# Fitting a nanobody to the helical face of an MmcQ/YjbR family protein

How do you cover a greasy patch without mishandling the charges around it? That was the problem posed by this site on an MmcQ/YjbR family DNA-binding protein from Alphaproteobacteria. Its helices expose phenylalanine, valine and leucine right beside acidic and basic side chains, which are costly to pull out of water unless they get new partners.

Target sequence: MTRDEFRTLALSFAGTTQAPHFDRTAFKAKRIFATLAADGRSANLLLTPEEQEFFSAVNPAGFRRLANKWGDQGWTCATLADVDAGLMRDVLAKAWHLASPSKPVRPRRK

Starting nanobody (VHH, 114 residues): DVQLQESGGGLVQAGGSLRLSCAASGSTSSPSFIGWWRQAPGKEREFVARIMSDGSTYLADSVKGRFTISIDSAENTLALQMNRLKPEDTAVYYCFAFRGGLYWGQGTQVTVSS

Predicted starting complex, target first:
């Protein structure tokens, strides 16, 4: 997926805005859920640590953890050329959901 | 929410074949990823194979050419065809799916005797 495709996709989620973030572009709902690198080749995504381990295993060319404390918390680098649009849409939807105001109420089990 | 149930595990001699199945219930939407992980006794879990919603597949090098992953859309089941099984393939095999989150099955034992 290209830089422009990624930007368009990230902005397609409800309530998402973009702004400069250091040397990157940030995409924010209630909080930042993705950042795009200045060179447009990679993006950092807000994932859970379990999802980070998972995506790094199932698509190692496309996903790797950040080598810092944000990576310890689940932030994951995606190489845009190695992640197709359908996969990126679902991953970004999940990242956007993590950055959204509230979760649906779930029924309690006994 | 998605509930996953594996079946088809068992005991097989080296060189034999098994077919694992994973049935999904709760949500009928196509997941972005669905596939198989395994964990052998005393080892870390390892990736085996996955299939994406567009039908593209990726298999671990250790199983490439021996295992095939597929979806039966009529039965809404994930299948793993395992051919030319080796003792090293002995593990508990877990189905997984990604759709707005990760979901795991309970696992099915595969034992390959030499």
């Amino acid at each position: 997926m290209t830089r422009d495709e990624f930007r368009t996709l990230a902005l397609s989620f409800a309530g998402t805005t973009q702004a400069p973030h250091f040397d990157r572009t940030a995409f924010k709902a209630k909080r930042i859920f993705a950042t795009l690198a200045a060179d447009g080749r990679s993006a950092n995504l807000l994932l859970t640590p379990e999802e980070q381990e998972f995506f790094s295993a199932v698509n190692p060319a496309g996903f790797r953890r950040l080598a810092n404390k944000w990576g310890d918390q689940g932030w994951t680098c995606a190489t845009l050329a190695d992640v197709d649009a359908g996969l990126m849409r679902d991953v970004l939807a999940k990242a956007w959901h993590l950055a959204s105001p509230s979760k649906p109420v779930r029924p309690r089990r006994k | 929410d998605v509930q996953l149930q594996e079946s088809g595990g068992g005991l097989v001699q080296a060189g034999g074949s098994l077919r694992l199945s994973c049935a999904a219930s709760g949500s009928t939407s196509s997941p972005s990823f669905i596939g198989w992980w395994r964990q052998a006794p005393g080892k870390e879990r390892e990736f085996v194979a996955r299939i994406m919603s567009d039908g593209s597949t990726y298999l671990a090098d250790s199983v490439k050419g021996r295992f095939t992953i597929s979806i039966d859309s009529a039965e809404n089941t994930l299948a793993l065809q395992m051919n030319r099984l080796k003792p090293e393939d002995t593990a508990v095999y877990y189905c997984f799916a990604f759709r707005g989150g990760l979901y795991w099955g309970q696992g099915t034992q595969v034992t390959v005797s030499s």

Every structure and outcome here came from a model's prediction, and none from an experiment. Residues are numbered sequentially along each chain, not by an antibody scheme.

In the starting model, binder Phe33 in CDR1 and Phe96, Phe98 and Leu102 in CDR3 covered target Phe54, Phe55, Val58 and Leu87, helped by framework Trp37, Phe47 and Trp104. At the edges, binder Ser32 and Arg99 engaged target Asp90, and binder Arg45 paired with target Glu53. A script chose the replacements, and each trial was built on the best design so far, which I call the parent sequence.

## The hydrophobic centre

Trial 1 made F96L+F98K in CDR3, and the binder was predicted to bind far worse. Binder Phe96 had rested on target Phe54 and Val58, while Phe98 lay against target Glu51, Phe55, Asp90 and Lys94. The variant could not be placed reliably, so its contacts are unknown. Removing both rings and putting a charge near the hydrophobic patch was a plausible cause, but neither replacement could be blamed alone.

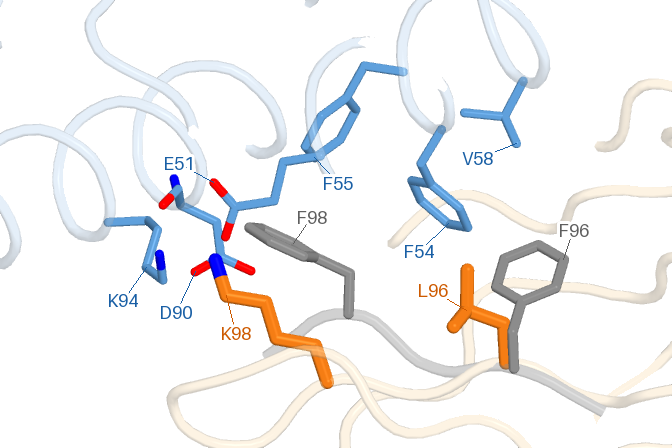
F96L+F98K overlaid on the parent's pose, with old side chains gray, new ones orange, and target residues including Phe54, Phe55, Val58 and Asp90 blue. In every panel, a dashed line is a polar contact in that particular model; some don't hold up in repeat predictions, and the text doesn't count them.

In trial 2, R50S+F98I was predicted to weaken binding. Binder Arg50 in CDR2 had lain against target Val58 and hydrogen bonded to its backbone. Serine has much less reach, and isoleucine lacks the broad face of Phe98. Either loss could have mattered, and no trustworthy pose emerged to tell them apart. The starting design stayed the parent.

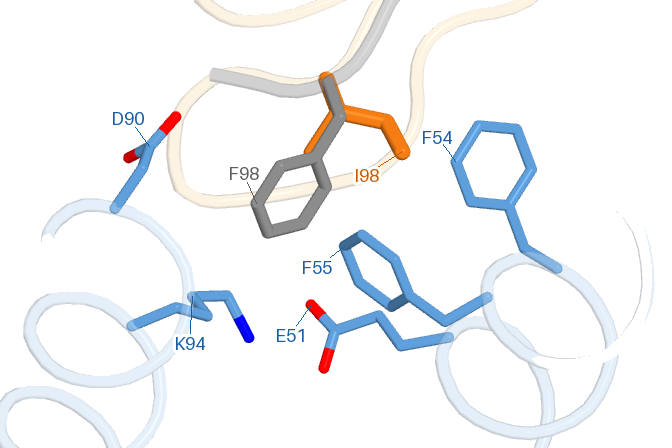
F98I superposed on the parent's pose, near target Glu51, Phe54, Phe55, Asp90 and Lys94.

The verdict on trial 3, F33I in CDR1, was far better predicted binding. Binder Phe33 had touched target Phe55, Val58 and Leu87, and isoleucine kept Phe55 and Leu87. Elsewhere, binder Phe96 came off target Val58, and binder Leu102 off target Glu51. These losses do not explain the gain, though a compact branched side chain may have fitted between the helices more comfortably than a ring. F33I entered the parent sequence.

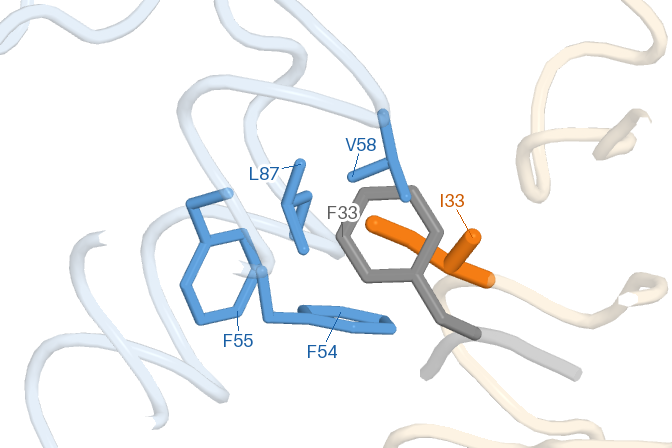
F33I among target Phe54, Phe55, Val58 and Leu87.

## CDR2 and the neighbouring CDR1 surface

Consider M52N, trial 4: predicted affinity was about level with the parent sequence, which was retained. In that parent, binder Met52 in CDR2 only grazed target Asn59, Asp84 and Leu87, and asparagine grazed just Asp84. Binder Ser53 picked up target Gly86 and Leu102 regained target Glu51, while Ile33 lost target Phe55 and Tyr58 lost target Pro60. The methionine apparently contributed little.

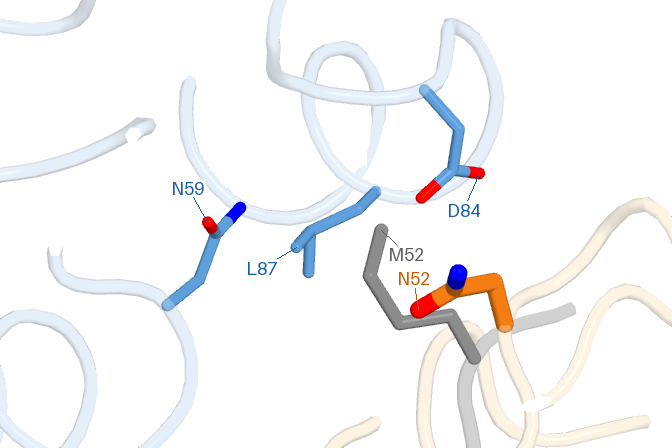
M52N beside target Asn59, Asp84 and Leu87.

Introducing R50L in trial 5 brought a large decline in predicted binding. Leucine could not make arginine's hydrogen bond to the backbone of target Val58, and it scarcely reached that residue at all. Binder Tyr58 also left target Pro60. New contacts from binder Met52 to target Asp84 and from binder Phe98 to target Glu51 did not compensate, suggesting that the hold on Val58 mattered more.

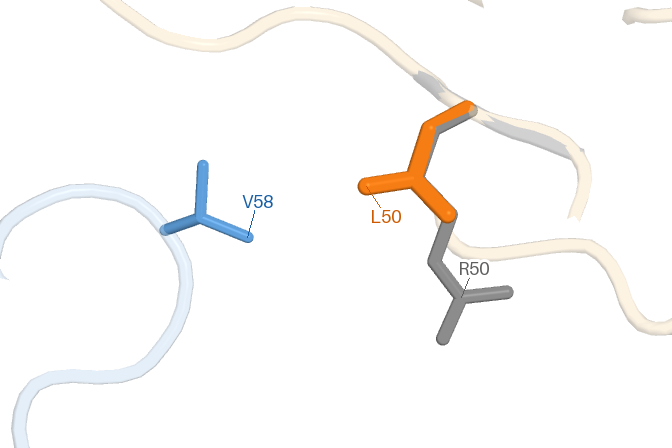
R50L and target Val58, with the parent binder overlaid on the new pose.

With S53R made in trial 6, the binder was expected to bind about equally well. This CDR2 position traded a hydrogen bond to target Asp84 for a salt bridge to target Asp90, while binder Trp104 lost its contact with target Phe54. An exposed ion pair competes with water and restricts a flexible side chain, which may be why the trade earned nothing. Ser53 stayed.

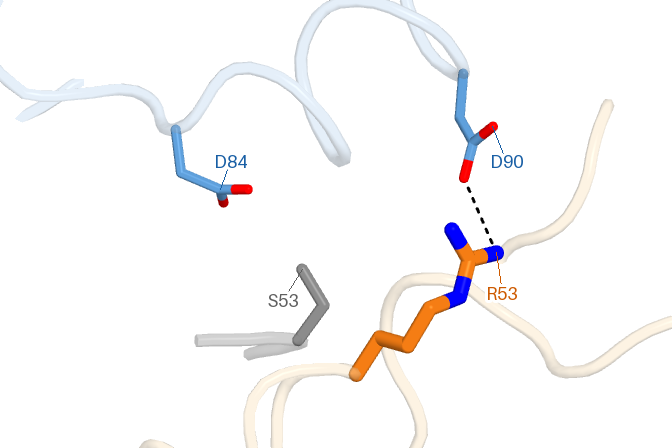
S53R with target Asp84 and Asp90.

In trial 7, M52F was predicted to leave binding essentially unchanged. The ring settled against target Asn59 and Leu87, where methionine had made only glancing contact. Since neither a small polar residue nor a large aromatic one shifted the result, binder position 52 looked permissive. The parent kept its methionine.

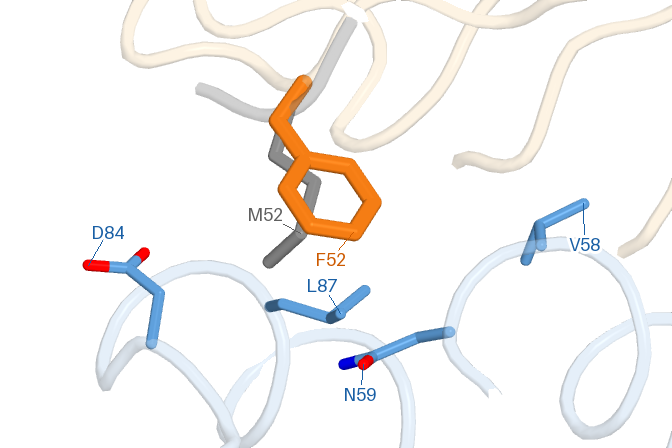
M52F near target Val58, Asn59, Asp84 and Leu87.

For trial 8, the computed verdict was that S32Y made no real difference, so it was not kept. Binder Ser32 in CDR1 had touched target Leu87 and Asp90 and hydrogen bonded to the latter. Tyrosine extended the packing to target Gly86 but gave up that bond. Binder Ile33 and Phe96 gained target Val58, Phe98 gained target Leu87, and Leu102 lost target Glu50. Added packing may have roughly paid for the missing polar interaction.

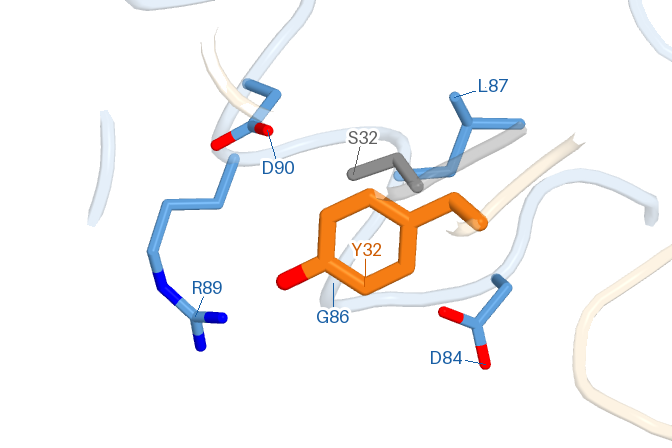
S32Y beside target Asp84, Gly86, Leu87, Arg89 and Asp90.

Take R50M+Y58N in CDR2, trial 9: modelled affinity was neither clearly raised nor lowered, and the parent stood. Binder Met50 lost the backbone hydrogen bond but still lay against target Val58. Binder Asn58 only brushed that valine, whereas tyrosine had covered both it and target Pro60. Set beside R50L, this suggested that a long, unbranched side chain reaching Val58 mattered more than the hydrogen bond itself, although the accompanying replacement clouds the comparison.

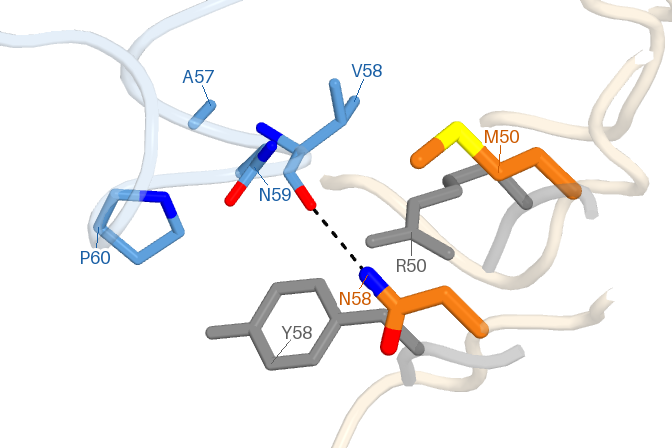
R50M+Y58N along target Ala57, Val58, Asn59 and Pro60.

Putting in I33D for trial 10 gave a steep fall in predicted binding. Binder Ile33 had nestled against target Phe55 and Leu87, and the aspartate variant had no dependable bound arrangement. A carboxylate there would probably have to shed its water with only hydrocarbon for company. Whatever isoleucine offered over phenylalanine, smaller size alone did not seem to be enough.

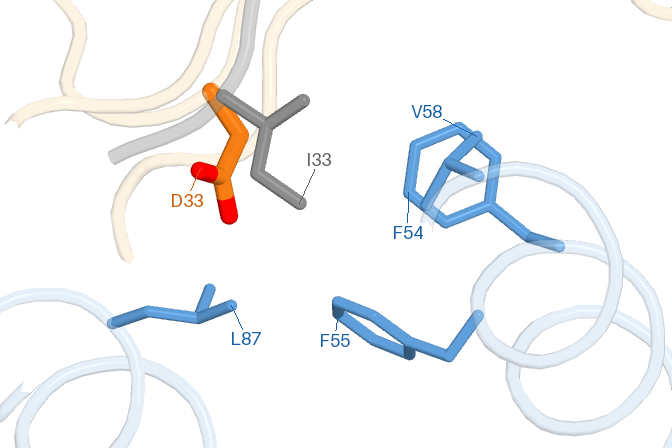
I33D overlaid on the parent's pose, with target Phe54, Phe55, Val58 and Leu87.

## The polar borders of the patch

When R99N+G100N was made in trial 11, the binder was predicted to bind worse. In the parent's CDR3, Arg99 only skimmed target Asp90, and Gly100 skimmed Asp90 and Lys94. The asparagines stayed similarly marginal, Asn99 near Asp90 and Asn100 near Lys94. Binder Phe98 gained target Leu87, and Leu102 lost target Glu50. The contacts explain little here, though losing a positive charge near Asp90 or glycine's backbone freedom could have contributed.

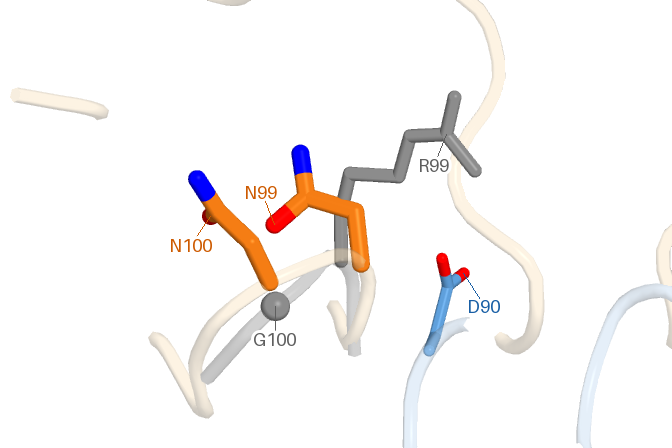
R99N+G100N next to target Asp90.

Trial 12, R50Q+Y58R, was computed to weaken binding. The binder's new Arg58 hydrogen bonded to the backbone of target Ala57 and Val58, but the tyrosine's packing against Val58 and Pro60 was gone, and binder Gln50 hardly met Val58. As with R50L, a poorer result came with poorer coverage of that valine, and backbone hydrogen bonds apparently could not stand in for it.

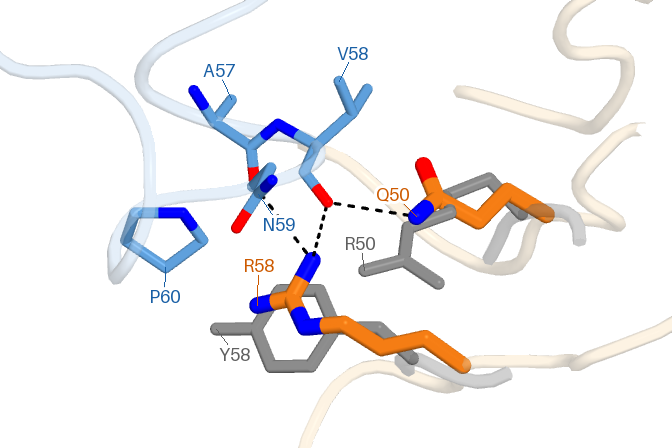
R50Q+Y58R beside target Ala57, Val58, Asn59 and Pro60.

The prediction for trial 13 was that G101D, in CDR3, made binding worse. Binder Gly101 had been just within reach of target Lys94, and aspartate formed a salt bridge with it. Meanwhile binder Phe98 exchanged target Val91 for Leu87, and Leu102 lost target Glu50. Lys94 sits a helical turn from Asp90, so the new acid may have met repulsion as well as attraction. A salt bridge in a model does not guarantee a net gain.

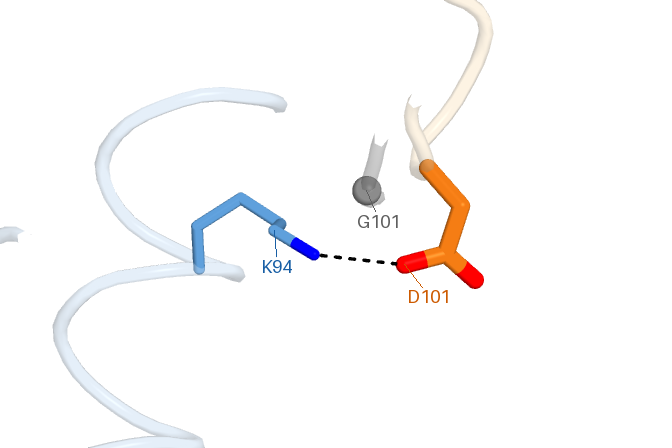
G101D and target Lys94.

## The helix running from Gly86 to Lys94

Consider S32F, trial 14: predicted affinity stayed close to that of the parent sequence, and serine was retained. Like tyrosine, phenylalanine covered target Gly86, Leu87 and Asp90 without serine's hydrogen bond to Asp90. Binder Phe96 gained target Val58 and Phe98 moved from target Val91 to Leu87, while Leu102 and Trp104 lost target Glu50 and Phe54, respectively. There was evidently room for a ring, but bulk alone seemed to buy nothing.

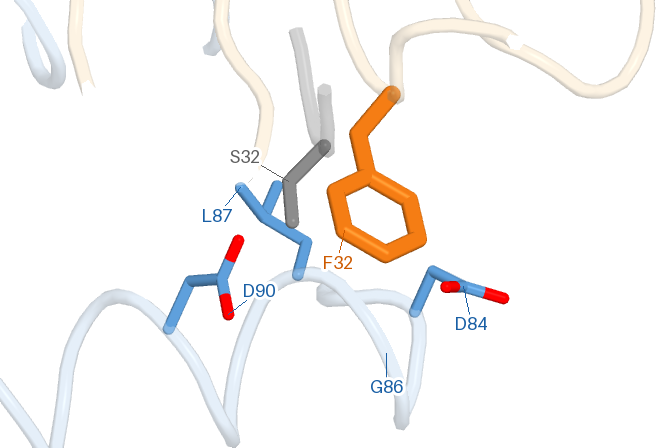
S32F with target Asp84, Gly86, Leu87 and Asp90.

Introducing R50H+F98L in trial 15 produced a large drop in predicted binding. In the parent, binder Phe98 lay against target Phe55, Asp90 and Val91, and Arg50 held target Val58. The variant gave no credible complex to inspect. Both replacements shortened side chains at separate parts of the interface, so either or both could have been responsible.

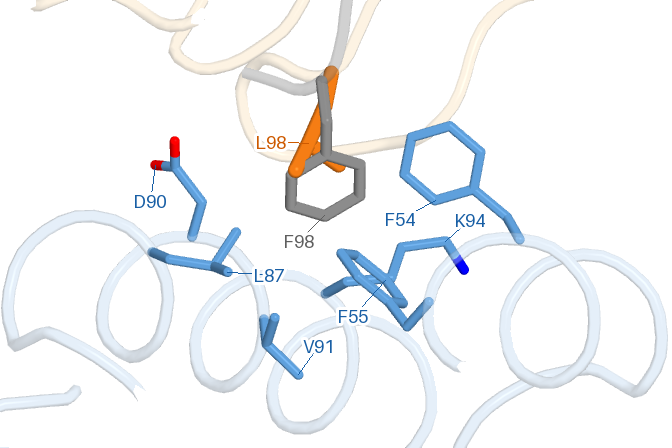
F98L with target Phe54, Phe55, Leu87, Asp90, Val91 and Lys94.

With F98P alone, in trial 16, the binder was expected to bind far worse. Its placement was again too uncertain to read contacts from. Proline removed the ring that had spanned target Phe55 and Val91, but it also restricts the backbone and lacks an amide hydrogen, so it may have distorted CDR3 too. Still, every variant that gave up Phe98 fared worse, which pointed to that ring as an anchor.

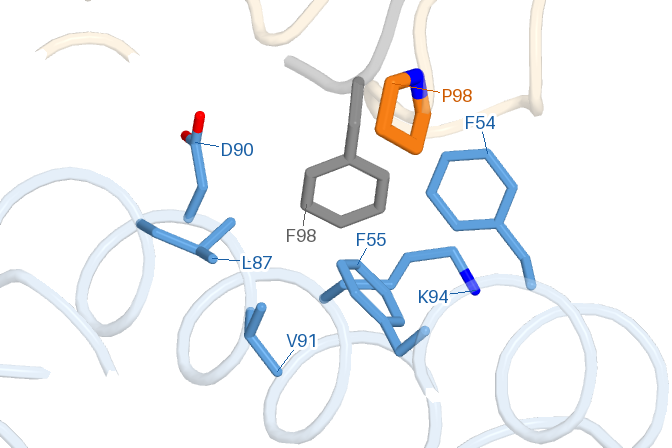
F98P superposed on the parent's pose, among target residues including Phe55, Asp90 and Val91.

In trial 17, S32H was predicted to strengthen binding. Histidine covered target Gly86, Leu87 and Asp90 as the other rings had, but it also kept a hydrogen bond to Asp90 and added one to the Gly86 backbone. Binder Phe98 gained target Leu87, while Ile33 lost target Phe55 and Leu102 lost target Glu50. Given the neutral results for tyrosine and phenylalanine, the likely advantage was a ring that could pack and satisfy polar partners at once. S32H joined F33I in the parent sequence.

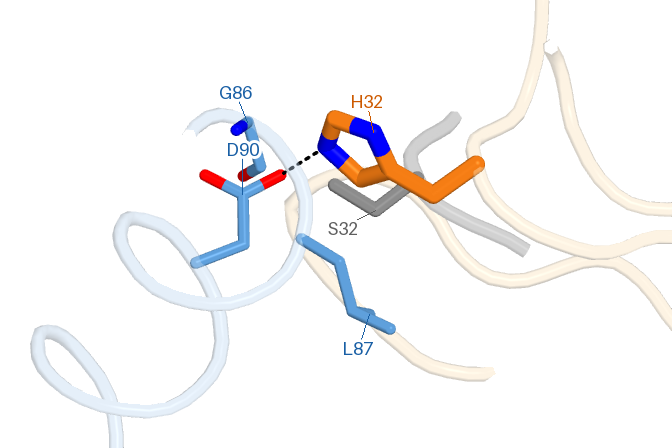
S32H against target Gly86, Leu87 and Asp90.

The verdict on trial 18, G100A, was no appreciable change in predicted binding. In the new parent, binder Gly100 hydrogen bonded to target Asp90 through its backbone, and alanine did the same. The bond needed no side chain, and the added methyl group apparently neither helped nor got in the way. Glycine stayed.

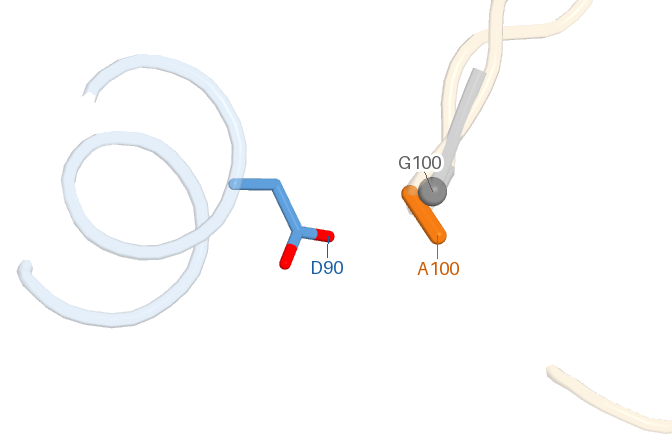
G100A beside target Asp90.

Take G101N+L102I, trial 19: predicted affinity was raised relative to the parent sequence, and both replacements were kept. Binder Gly101 had no persistent target contact in that parent, whereas asparagine hydrogen bonded to target Lys94. The backbone of binder Gly100 also gained a bond to that lysine, and Ile102 rested on target Phe54 as leucine had. A neutral amide may have suited Lys94 better than the earlier aspartate because it brought no charge near Asp90. Neither replacement was tried alone, however, so the credit belongs to the pair.

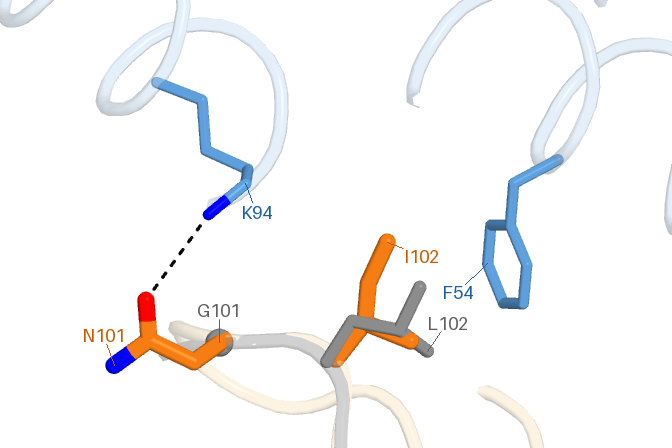
G101N+L102I with target Phe54 and Lys94.

## The interface as a whole

The best design carried S32H+F33I+G101N+L102I. It was predicted to bind far better than the starting nanobody, and its interface was modelled with confidence.

Final sequence: DVQLQESGGGLVQAGGSLRLSCAASGSTSSPHIIGWWRQAPGKEREFVARIMSDGSTYLADSVKGRFTISIDSAENTLALQMNRLKPEDTAVYYCFAFRGNIYWGQGTQVTVSS

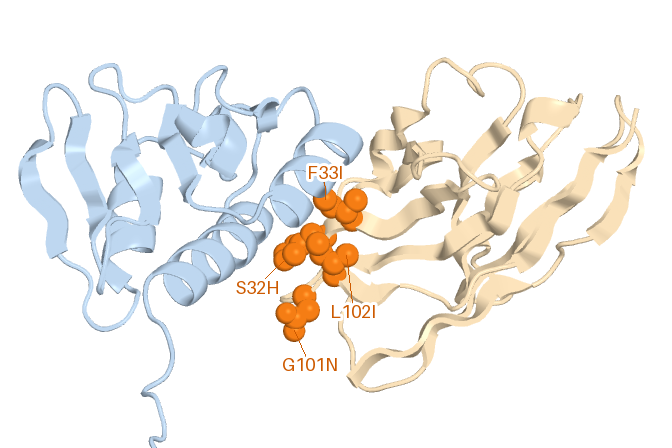
The whole final complex, with the target pale blue, the binder pale orange, and side chains that differ from the start as orange spheres.

The predictions favored a hydrophobic centre, with a compact isoleucine at binder position 33 against target Val58 and Leu87, and a phenylalanine at 98 reaching from target Phe54 and Phe55 across to Leu87 and Val91. Binder Trp37, Phe47, Phe96, Ile102 and Trp104 completed the cover over target Phe54, Ala57 and Val58, though none was tested on its own. At binder position 50, they favored a long side chain lying against target Val58, either arginine or, in the one pairing tried, methionine.

Around that centre, the predictions favored well-placed hydrogen bonds: binder His32 to target Gly86 and Asp90, the backbone at binder position 100 to target Asp90 and Lys94, and binder Asn101, introduced with Ile102, to Lys94. Binder positions 52 and 53 tolerated the replacements tried without benefiting, and new salt bridges brought no predicted gain. The changes to avoid, by these models, were an acid at binder position 33 or 101, a side chain at 50 that falls short of target Val58, and the loss of the binder's Phe98 ring.